Designing a nanobody against archaeal ribonuclease P protein component 2

A lone tryptophan, set in a strand among many arginines, marks the site considered here on archaeal ribonuclease P protein component 2, part of the enzyme that trims precursor tRNA. The binder is a nanobody of 112 residues.

Target sequence: MKHLPKHLRPRWRYLVVSLETWPGDAVDRRSFQRECWYAGQNLLGDPGSAHADLSVVRFDFENATGTAIVRVRHGRTEPARAALACIDEIDGVPVGVRVERISGTIRAATDETT

Starting nanobody: EVQLVESGGGLVQAGGSLRLSCVASGIDIKDDDLAWYRQPPGNERDWVATIIDDITDYADSVKGRFTVSRDNAKNTLYLQMNSLEPEDTATYYCWDMDDNIWGQGTLVTVSS

The two are predicted to dock like this:
């Protein structure tokens, strides 16, 4: 895989994610990324978090609400959606996590917010 | 052998500028999703900037001061850092997100 041109590798998908906390609470990018990797590892049952590759590529959080973009390998979007939807707490902070949509490019993932 | 090597760090006074380079060997970073992270002394590694499909995004603390770019002909990722502040002091790492390869890091120290 590593020696193949990028257009011959599995494609990526971008999950547009919303986050909510109680007023006064917050979640940072680092803690959310760690939780995404745990969720992927638990769902896939091995070091498969590398295969799903649940990487946070954009994160904005302010006033108890946030938006993130999480990158996942093509073919893994439904397990990833399920894994993210099960997150209800990050570092002891109650959080609501919802996948709003899935896009084939990061440009498409960001266009509907502007 | 596959590796990313950062360079361009050093000691700079507040308000100064540095340009970091991340040279890839053994892999082609063309069209890869790429990022810069930094680790301040005594703290965890923290996100700085991402470049995906020519779309760039930045941490709030560096927006307007830092610019990420790449030169595919040189297989190199850059971070231009302007208006540096003491809070920018950290070891800076590049990350090839497609191949999941991290560099060894380059230290930036910003003195007041």
């Amino acid at each position: 895989m590593k020696h193949l041109p990028k257009h011959l590798r599995p494609r990526w998908r971008y999950l547009v994610v919303s986050l909510e906390t109680w007023p006064g609470d917050a979640v940072d990018r680092r803690s959310f990324q760690r939780e995404c990797w745990y969720a992927g590892q638990n769902l896939l049952g091995d070091p498969g978090s590398a295969h799903a590759d649940l990487s946070v590529v954009r994160f904005d959080f302010e006033n108890a609400t946030g938006t993130a973009i999480v990158r996942v390998r093509h073919g893994r979007t439904e397990p990833a959606r399920a894994a993210l939807a099960c997150i209800d707490e990050i570092d002891g902070v109650p959080v609501g996590v919802r996948v709003e949509r899935i896009s084939g490019t990061i440009r498409a993932a960001t266009d509907e917010t502007t | 052998e596959v590796q990313l090597v950062e360079s361009g760090g050093g000691l700079v006074q507040a308000g100064g500028s540095l340009r970091l380079s991340c040279v890839a060997s053994g892999i082609d970073i063309k069209d890869d999703d790429l990022a810069w992270y930094r680790q301040p002394p005594g703290n965890e590694r923290d996100w700085v900037a991402t470049i995906i499909d020519d779309i760039t995004d930045y941490a709030d603390s560096v927006k307007g001061r830092f610019t990420v770019s790449r030169d595919n002909a040189k297989n190199t990722l850059y971070l231009q850092m302007n208006s540096l502040e003491p809070e920018d002091t950290a070891t800076y790492y590049c990350w090839d997100m497609d191949d999941n390869i991290w560099g060894q890091g380059t230290l930036v120290t910003v003195s007041s």

All structures here are predicted, and each effect comes from comparing the scores of modelled interfaces, with nothing measured. Every step mutates the best design so far, called the incumbent. Residues are numbered sequentially along each chain, without an antibody numbering scheme.

1. What does D57F do in the binder's CDR2? The starting design has no reliable pose, so Asp57 has no contacts to describe. The mutant is predicted to bind far better and becomes the incumbent. Phe57 rests against the target's Arg58, in a strand, and Ile106 and Thr110, in a helix. A large nonpolar ring probably suits this spot because it can span both elements, covering the isoleucine and the hydrocarbon stem of the arginine.

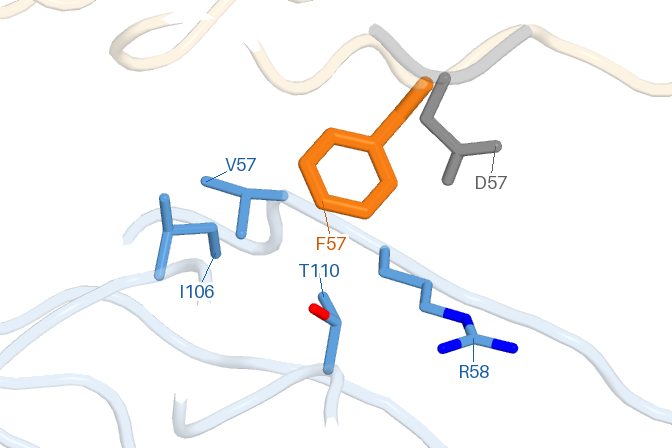
D57F is shown with the old side chain in gray, the new one in orange and the target's Val57, Arg58, Ile106 and Thr110 in blue. The close-ups each come from a single predicted structure, whose polar contacts are dashed; a bond that most other predictions lack is treated as absent in the text.

2. How does F57H compare, with a smaller, more polar ring where phenylalanine touches the target's Arg58, Ile106 and Thr110? It is inferior by the score, and Phe57 stays. Histidine reaches Arg58 and Ile106 but misses Thr110. The binder's Thr50 and Asp53 gain contacts with the target's Val57 and Ile106 respectively, while its Asp99 loses a salt bridge to Lys6. Poorer nonpolar coverage is a likely cause of the decline.

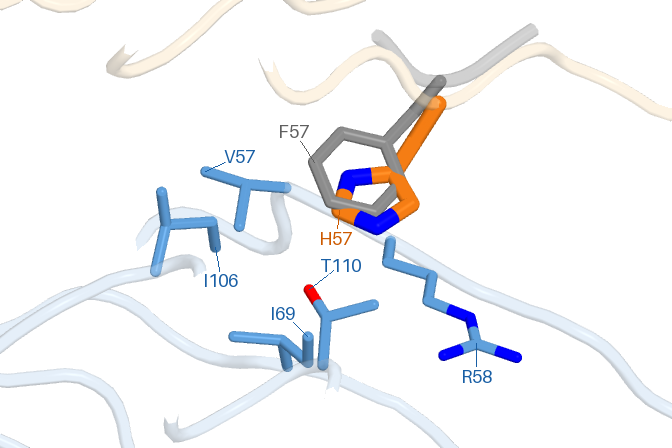
F57H is shown beside the target's Val57, Arg58, Ile69, Ile106 and Thr110.

3. What happens when I52Y+D53Y puts two tyrosines into CDR2? The binder's Ile52 sits against the target's Tyr14, Val57 and Ile106, while Asp53 only grazes Ile106. The pair is predicted to bind far worse and is dropped. No dependable pose remains. Tyrosine may be too bulky for the space Ile52 fills, though this step cannot separate the two mutations.

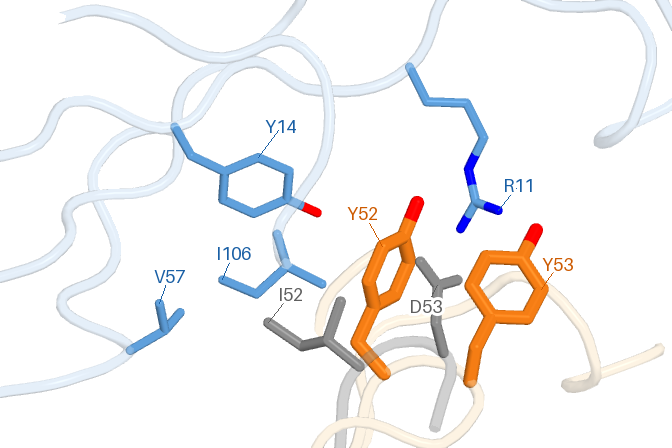
I52Y+D53Y is laid onto the earlier design's pose, with the target's Arg11, Tyr14, Val57 and Ile106.

4. How does I55E+F57D fare, bringing two acids to an arginine-rich surface? The binder's Ile55 leans on the target's Ile106 and Arg107, and Phe57 covers Arg58, Ile106 and Thr110. By the score the variant is far inferior, so the incumbent stands. The model finds no convincing placement. Both mutations remove nonpolar cover from Ile106, and nearby positive charge apparently does not compensate.

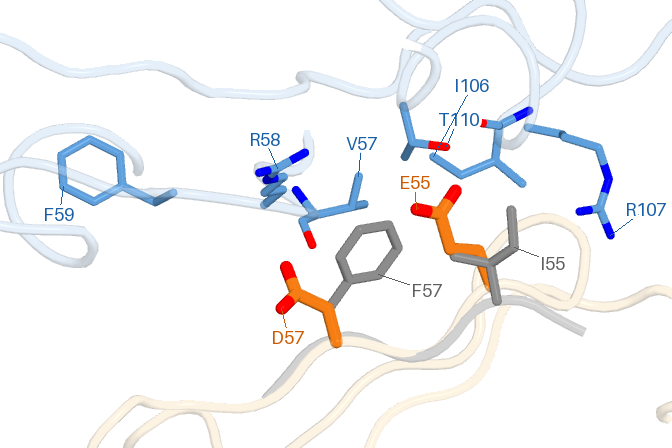
I55E+F57D is laid onto the earlier design's pose, with the target's Val57, Arg58, Phe59, Ile106, Arg107 and Thr110.

5. What comes of D28E+F57N? In CDR1, the binder's Asp28 makes a backbone hydrogen bond with the target's Lys6, while Phe57 lies on Arg58, Ile106 and Thr110. This combination is predicted to bind far worse and is set aside. Its pose is too uncertain to read. Replacing the ring with a small polar amide is the likelier cause, given the earlier results at position 57, but both mutations are in play.

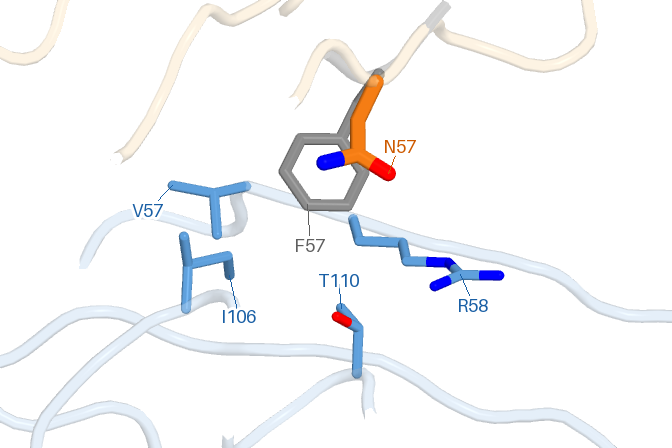
F57N is shown near the target's Val57, Arg58, Ile106 and Thr110.

6. What does D28E do alone, lengthening the acid that shares a backbone hydrogen bond with the target's Lys6? The score is about level, and the incumbent keeps Asp28. Glu28 only brushes Lys6. The binder's Asp32 gains a salt bridge to Arg9 as its Asp99 loses one to Lys6, changes that may offset each other. This points to F57N as the main problem in step 5.

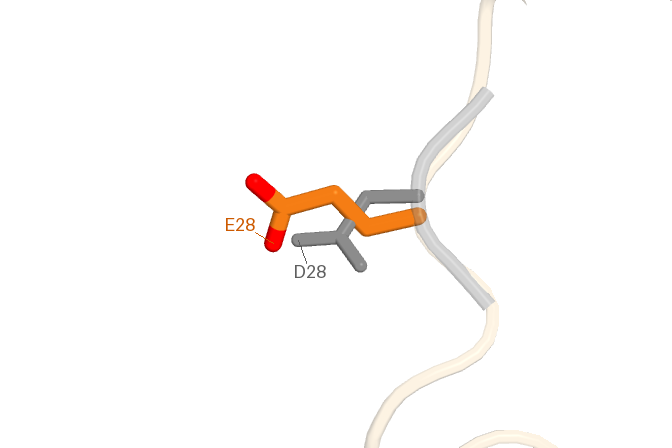
D28E is shown with no target residue close enough to be drawn.

7. What follows from M97I in CDR3? The binder's Met97 lies against the target's Arg71 and also makes a backbone hydrogen bond with it. The mutant is predicted to bind far worse, and Met97 is retained. No trustworthy pose emerges. Both side chains are nonpolar, so shape may be the issue: isoleucine branches next to the backbone, whereas methionine is slender and flexible.

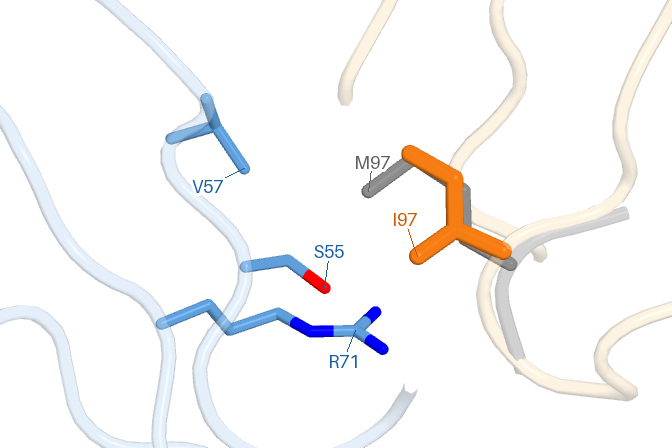
M97I is shown with the target's Ser55, Val57 and Arg71.

8. What is the effect of F57A, which trims the ring lying on the target's Arg58, Ile106 and Thr110 to a methyl group? The result is inferior by the score and is not kept. Ala57 touches only Arg58, and the binder's Thr50 picks up contact with the target's Val57. A pose survives without the ring, but losing reach to the helix probably explains the cost.

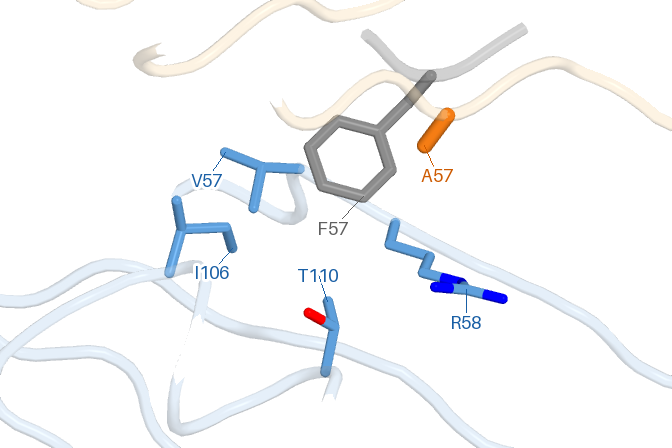
F57A is shown beside the target's Val57, Arg58, Ile106 and Thr110.

9. How does D54S play out at a CDR2 position with no consistent target contact? Predicted binding is essentially unchanged, and Asp54 stays. Serine finds no steady partner either. The binder's Asp53 settles against the target's Ile106, and its Asp99 loses the salt bridge to Lys6. In this design, position 54 seems to contribute little.

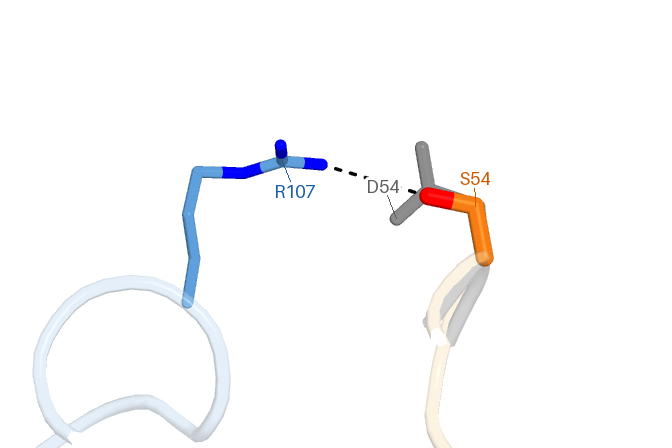
D54S is shown near the target's Arg107.

10. Where does I55L+F57D lead? The binder's Ile55 contacts the target's Ile106 and Arg107, and Phe57 contacts Arg58, Ile106 and Thr110. The variant is predicted to bind worse, leaving the incumbent in place. Leu55 keeps both partners, Asp57 forms a salt bridge with Arg58, and the binder's framework Glu44 meets the target's Arg30. The ion pair appears a poor substitute for the ring's packing. Still, this variant differs from that of step 4 only at position 55, where leucine fares better than glutamate.

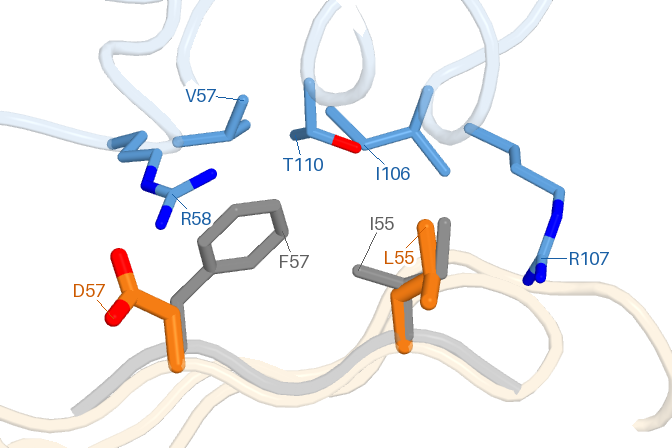
I55L+F57D is shown with the target's Val57, Arg58, Ile106, Arg107 and Thr110.

11. What about M97Q, a polar side chain of similar length to the methionine that packs against the target's Arg71 and shares a backbone hydrogen bond with it? The score rates it inferior, so it is discarded. Gln97 preserves the hydrogen bond but loses the packing. Its drop is smaller than isoleucine's, suggesting that a long, flexible shape matters most here and that nonpolar character adds to it.

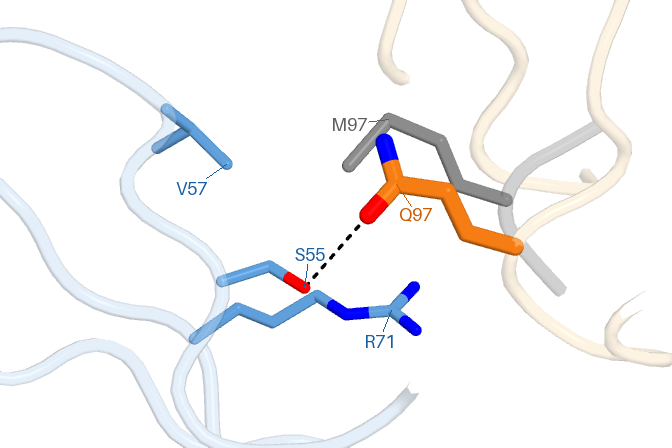
M97Q is shown with the target's Ser55, Val57 and Arg71.

12. What does D53Y+I55L bring to CDR2? The binder's Asp53 just skims the target's Ile106, and Ile55 rests on Ile106 and Arg107. The pair is predicted to bind worse and is not carried forward. Tyr53 has no steady contact, and Leu55 holds only Ile106. The binder's Ile52 also loses Tyr14, and its Asp99 loses the bridge to Lys6. The loop may sit less snugly, though neither mutation can be blamed alone.

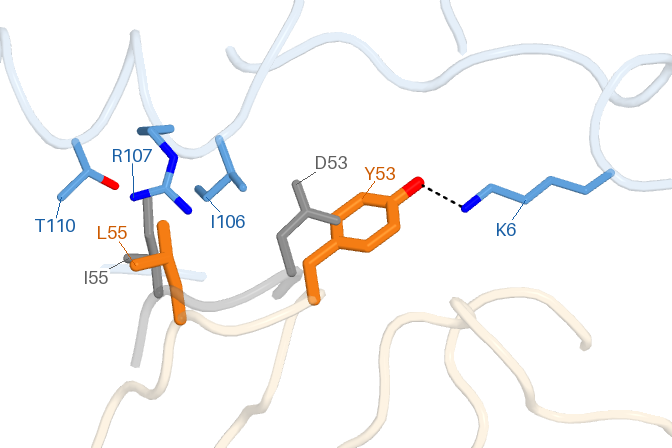
D53Y+I55L is shown with the target's Lys6, Ile106, Arg107 and Thr110.

13. How does the interface respond to D98M in CDR3? The binder's Asp98 forms salt bridges with the target's Arg11 and Arg71, and both hydrogen-bonds to Trp12 and packs against it. The mutant is far inferior by the score, and Asp98 remains. The model can no longer place the binder with confidence. Methionine cannot pair with the arginines, so a carboxylate probably anchors this loop.

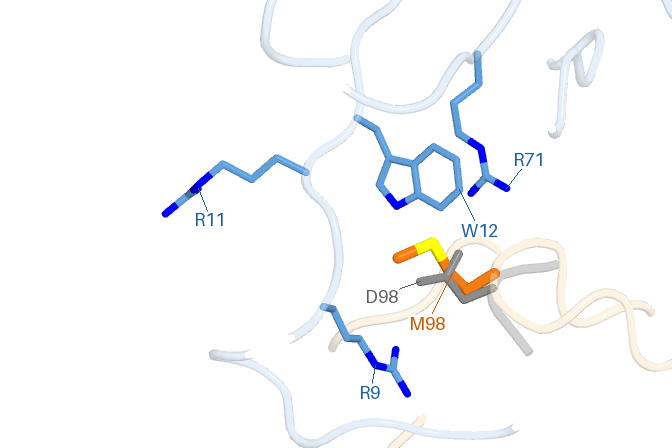
D98M is shown among the target's Arg9, Arg11, Trp12 and Arg71.

14. What does L34F do in CDR1, where the binder's Leu34 has no lasting contact with the target? It is predicted to bind better and becomes the incumbent. Phe34 has no lasting contact either. The binder's Asp33 even loses a hydrogen bond to the target's Tyr14, Ile55 loses contact with Arg107, and Asn100 with Ala52. The contacts do not explain the gain, which might come from packing within the nanobody.

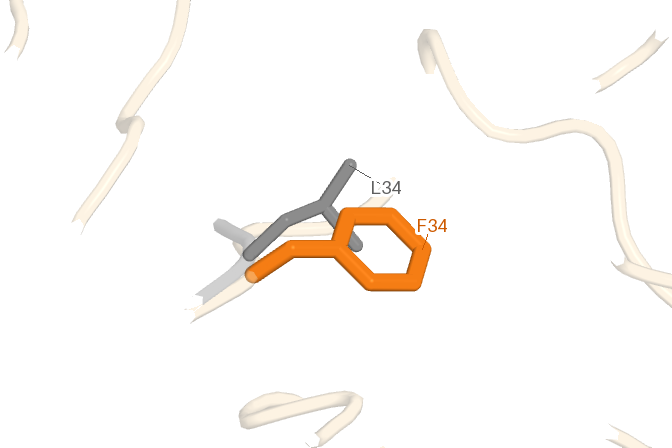
L34F is shown with no target residue near enough to be drawn.

15. What results from D33A+I55V, which shortens a side chain in each of CDR1 and CDR2? The binder's Asp33 packs against the target's Arg71 and forms a salt bridge with it, while Ile55 now touches only Ile106. The pair is superior by the score, and both mutations join the incumbent. Ala33 scarcely reaches Arg71, and Val55 contacts both Ile106 and Arg107. The binder's Met97 loses its packing on Arg71, and Asp98 its hydrogen bond to Trp12. Valine may fit the helix more closely, but neither mutation is tested alone, so the credit cannot be assigned.

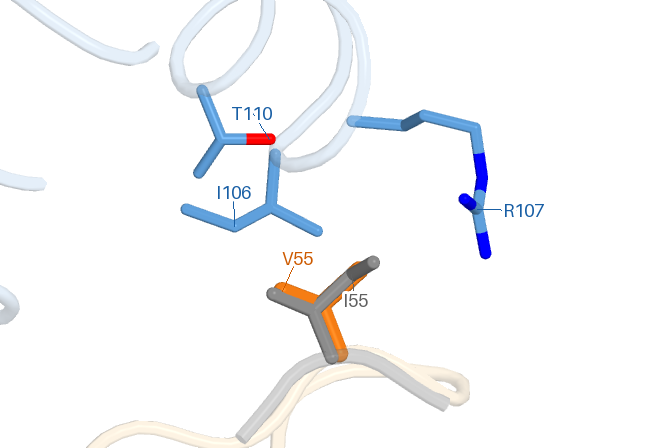
I55V is shown beside the target's Ile106, Arg107 and Thr110.

16. How does M97D fare, placing an acid where the binder's Met97 now makes only a backbone hydrogen bond with the target's Arg71? It is predicted to bind far worse, and the incumbent holds. No credible pose is found despite the neighboring arginine. Like isoleucine, aspartate is short and branches early, which may disturb the loop, and it adds charge beside the binder's Asp98 and Asp99.

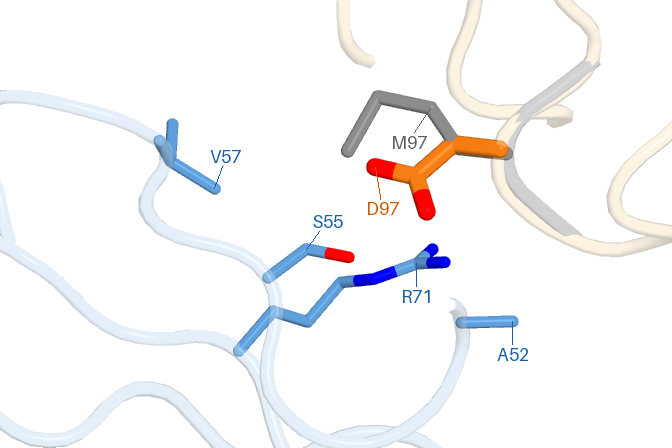
M97D is laid onto the earlier design's pose, with the target's Ala52, Ser55, Val57 and Arg71.

The best design is the one from step 15, carrying D33A+L34F+I55V+D57F. It is predicted to bind far better than the start, although its modelled interface is only moderately confident.

Final nanobody: EVQLVESGGGLVQAGGSLRLSCVASGIDIKDDAFAWYRQPPGNERDWVATIIDDVTFYADSVKGRFTVSRDNAKNTLYLQMNSLEPEDTATYYCWDMDDNIWGQGTLVTVSS

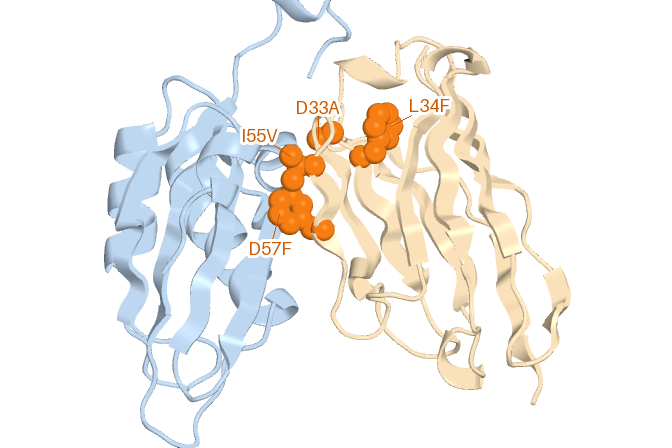
The whole final complex is shown with the target in pale blue, the binder in pale orange and the side chains that differ from the start as orange spheres.

For this target, the predictions favor nonpolar cover around its Ile106 and well-placed acids beside its arginines. In the binder's CDR2, that means phenylalanine at 57 to span the target's Val57, Arg58, Ile106 and Thr110, isoleucine at 52 against Tyr14, Val57 and Ile106, and a compact nonpolar residue such as valine at 55. In CDR3 they favor flexible methionine at 97 and aspartate at 98, facing the target's Arg71 and Trp12. Phenylalanine at the binder's position 34 helps for reasons the contacts leave unclear.

The final model also pairs the binder's Asp32 and Asp99 with the target's Arg9, Asp54 with Arg107, and framework Glu44 and Asp46 with Arg30, though the worth of these bridges is not established. The binder's Asp60 lies close to the target's own Asp60, an untested possible repulsion.

The predictions argue against smaller or more polar residues at binder position 57, against isoleucine, glutamine or aspartate at 97, and against replacing the acid at 98 with a nonpolar side chain. Tyrosines at 52 and 53 and glutamate at 55 are also disfavored, though they appear only in combinations. A nearby arginine is not reason enough to add an acid, especially where it would displace nonpolar packing.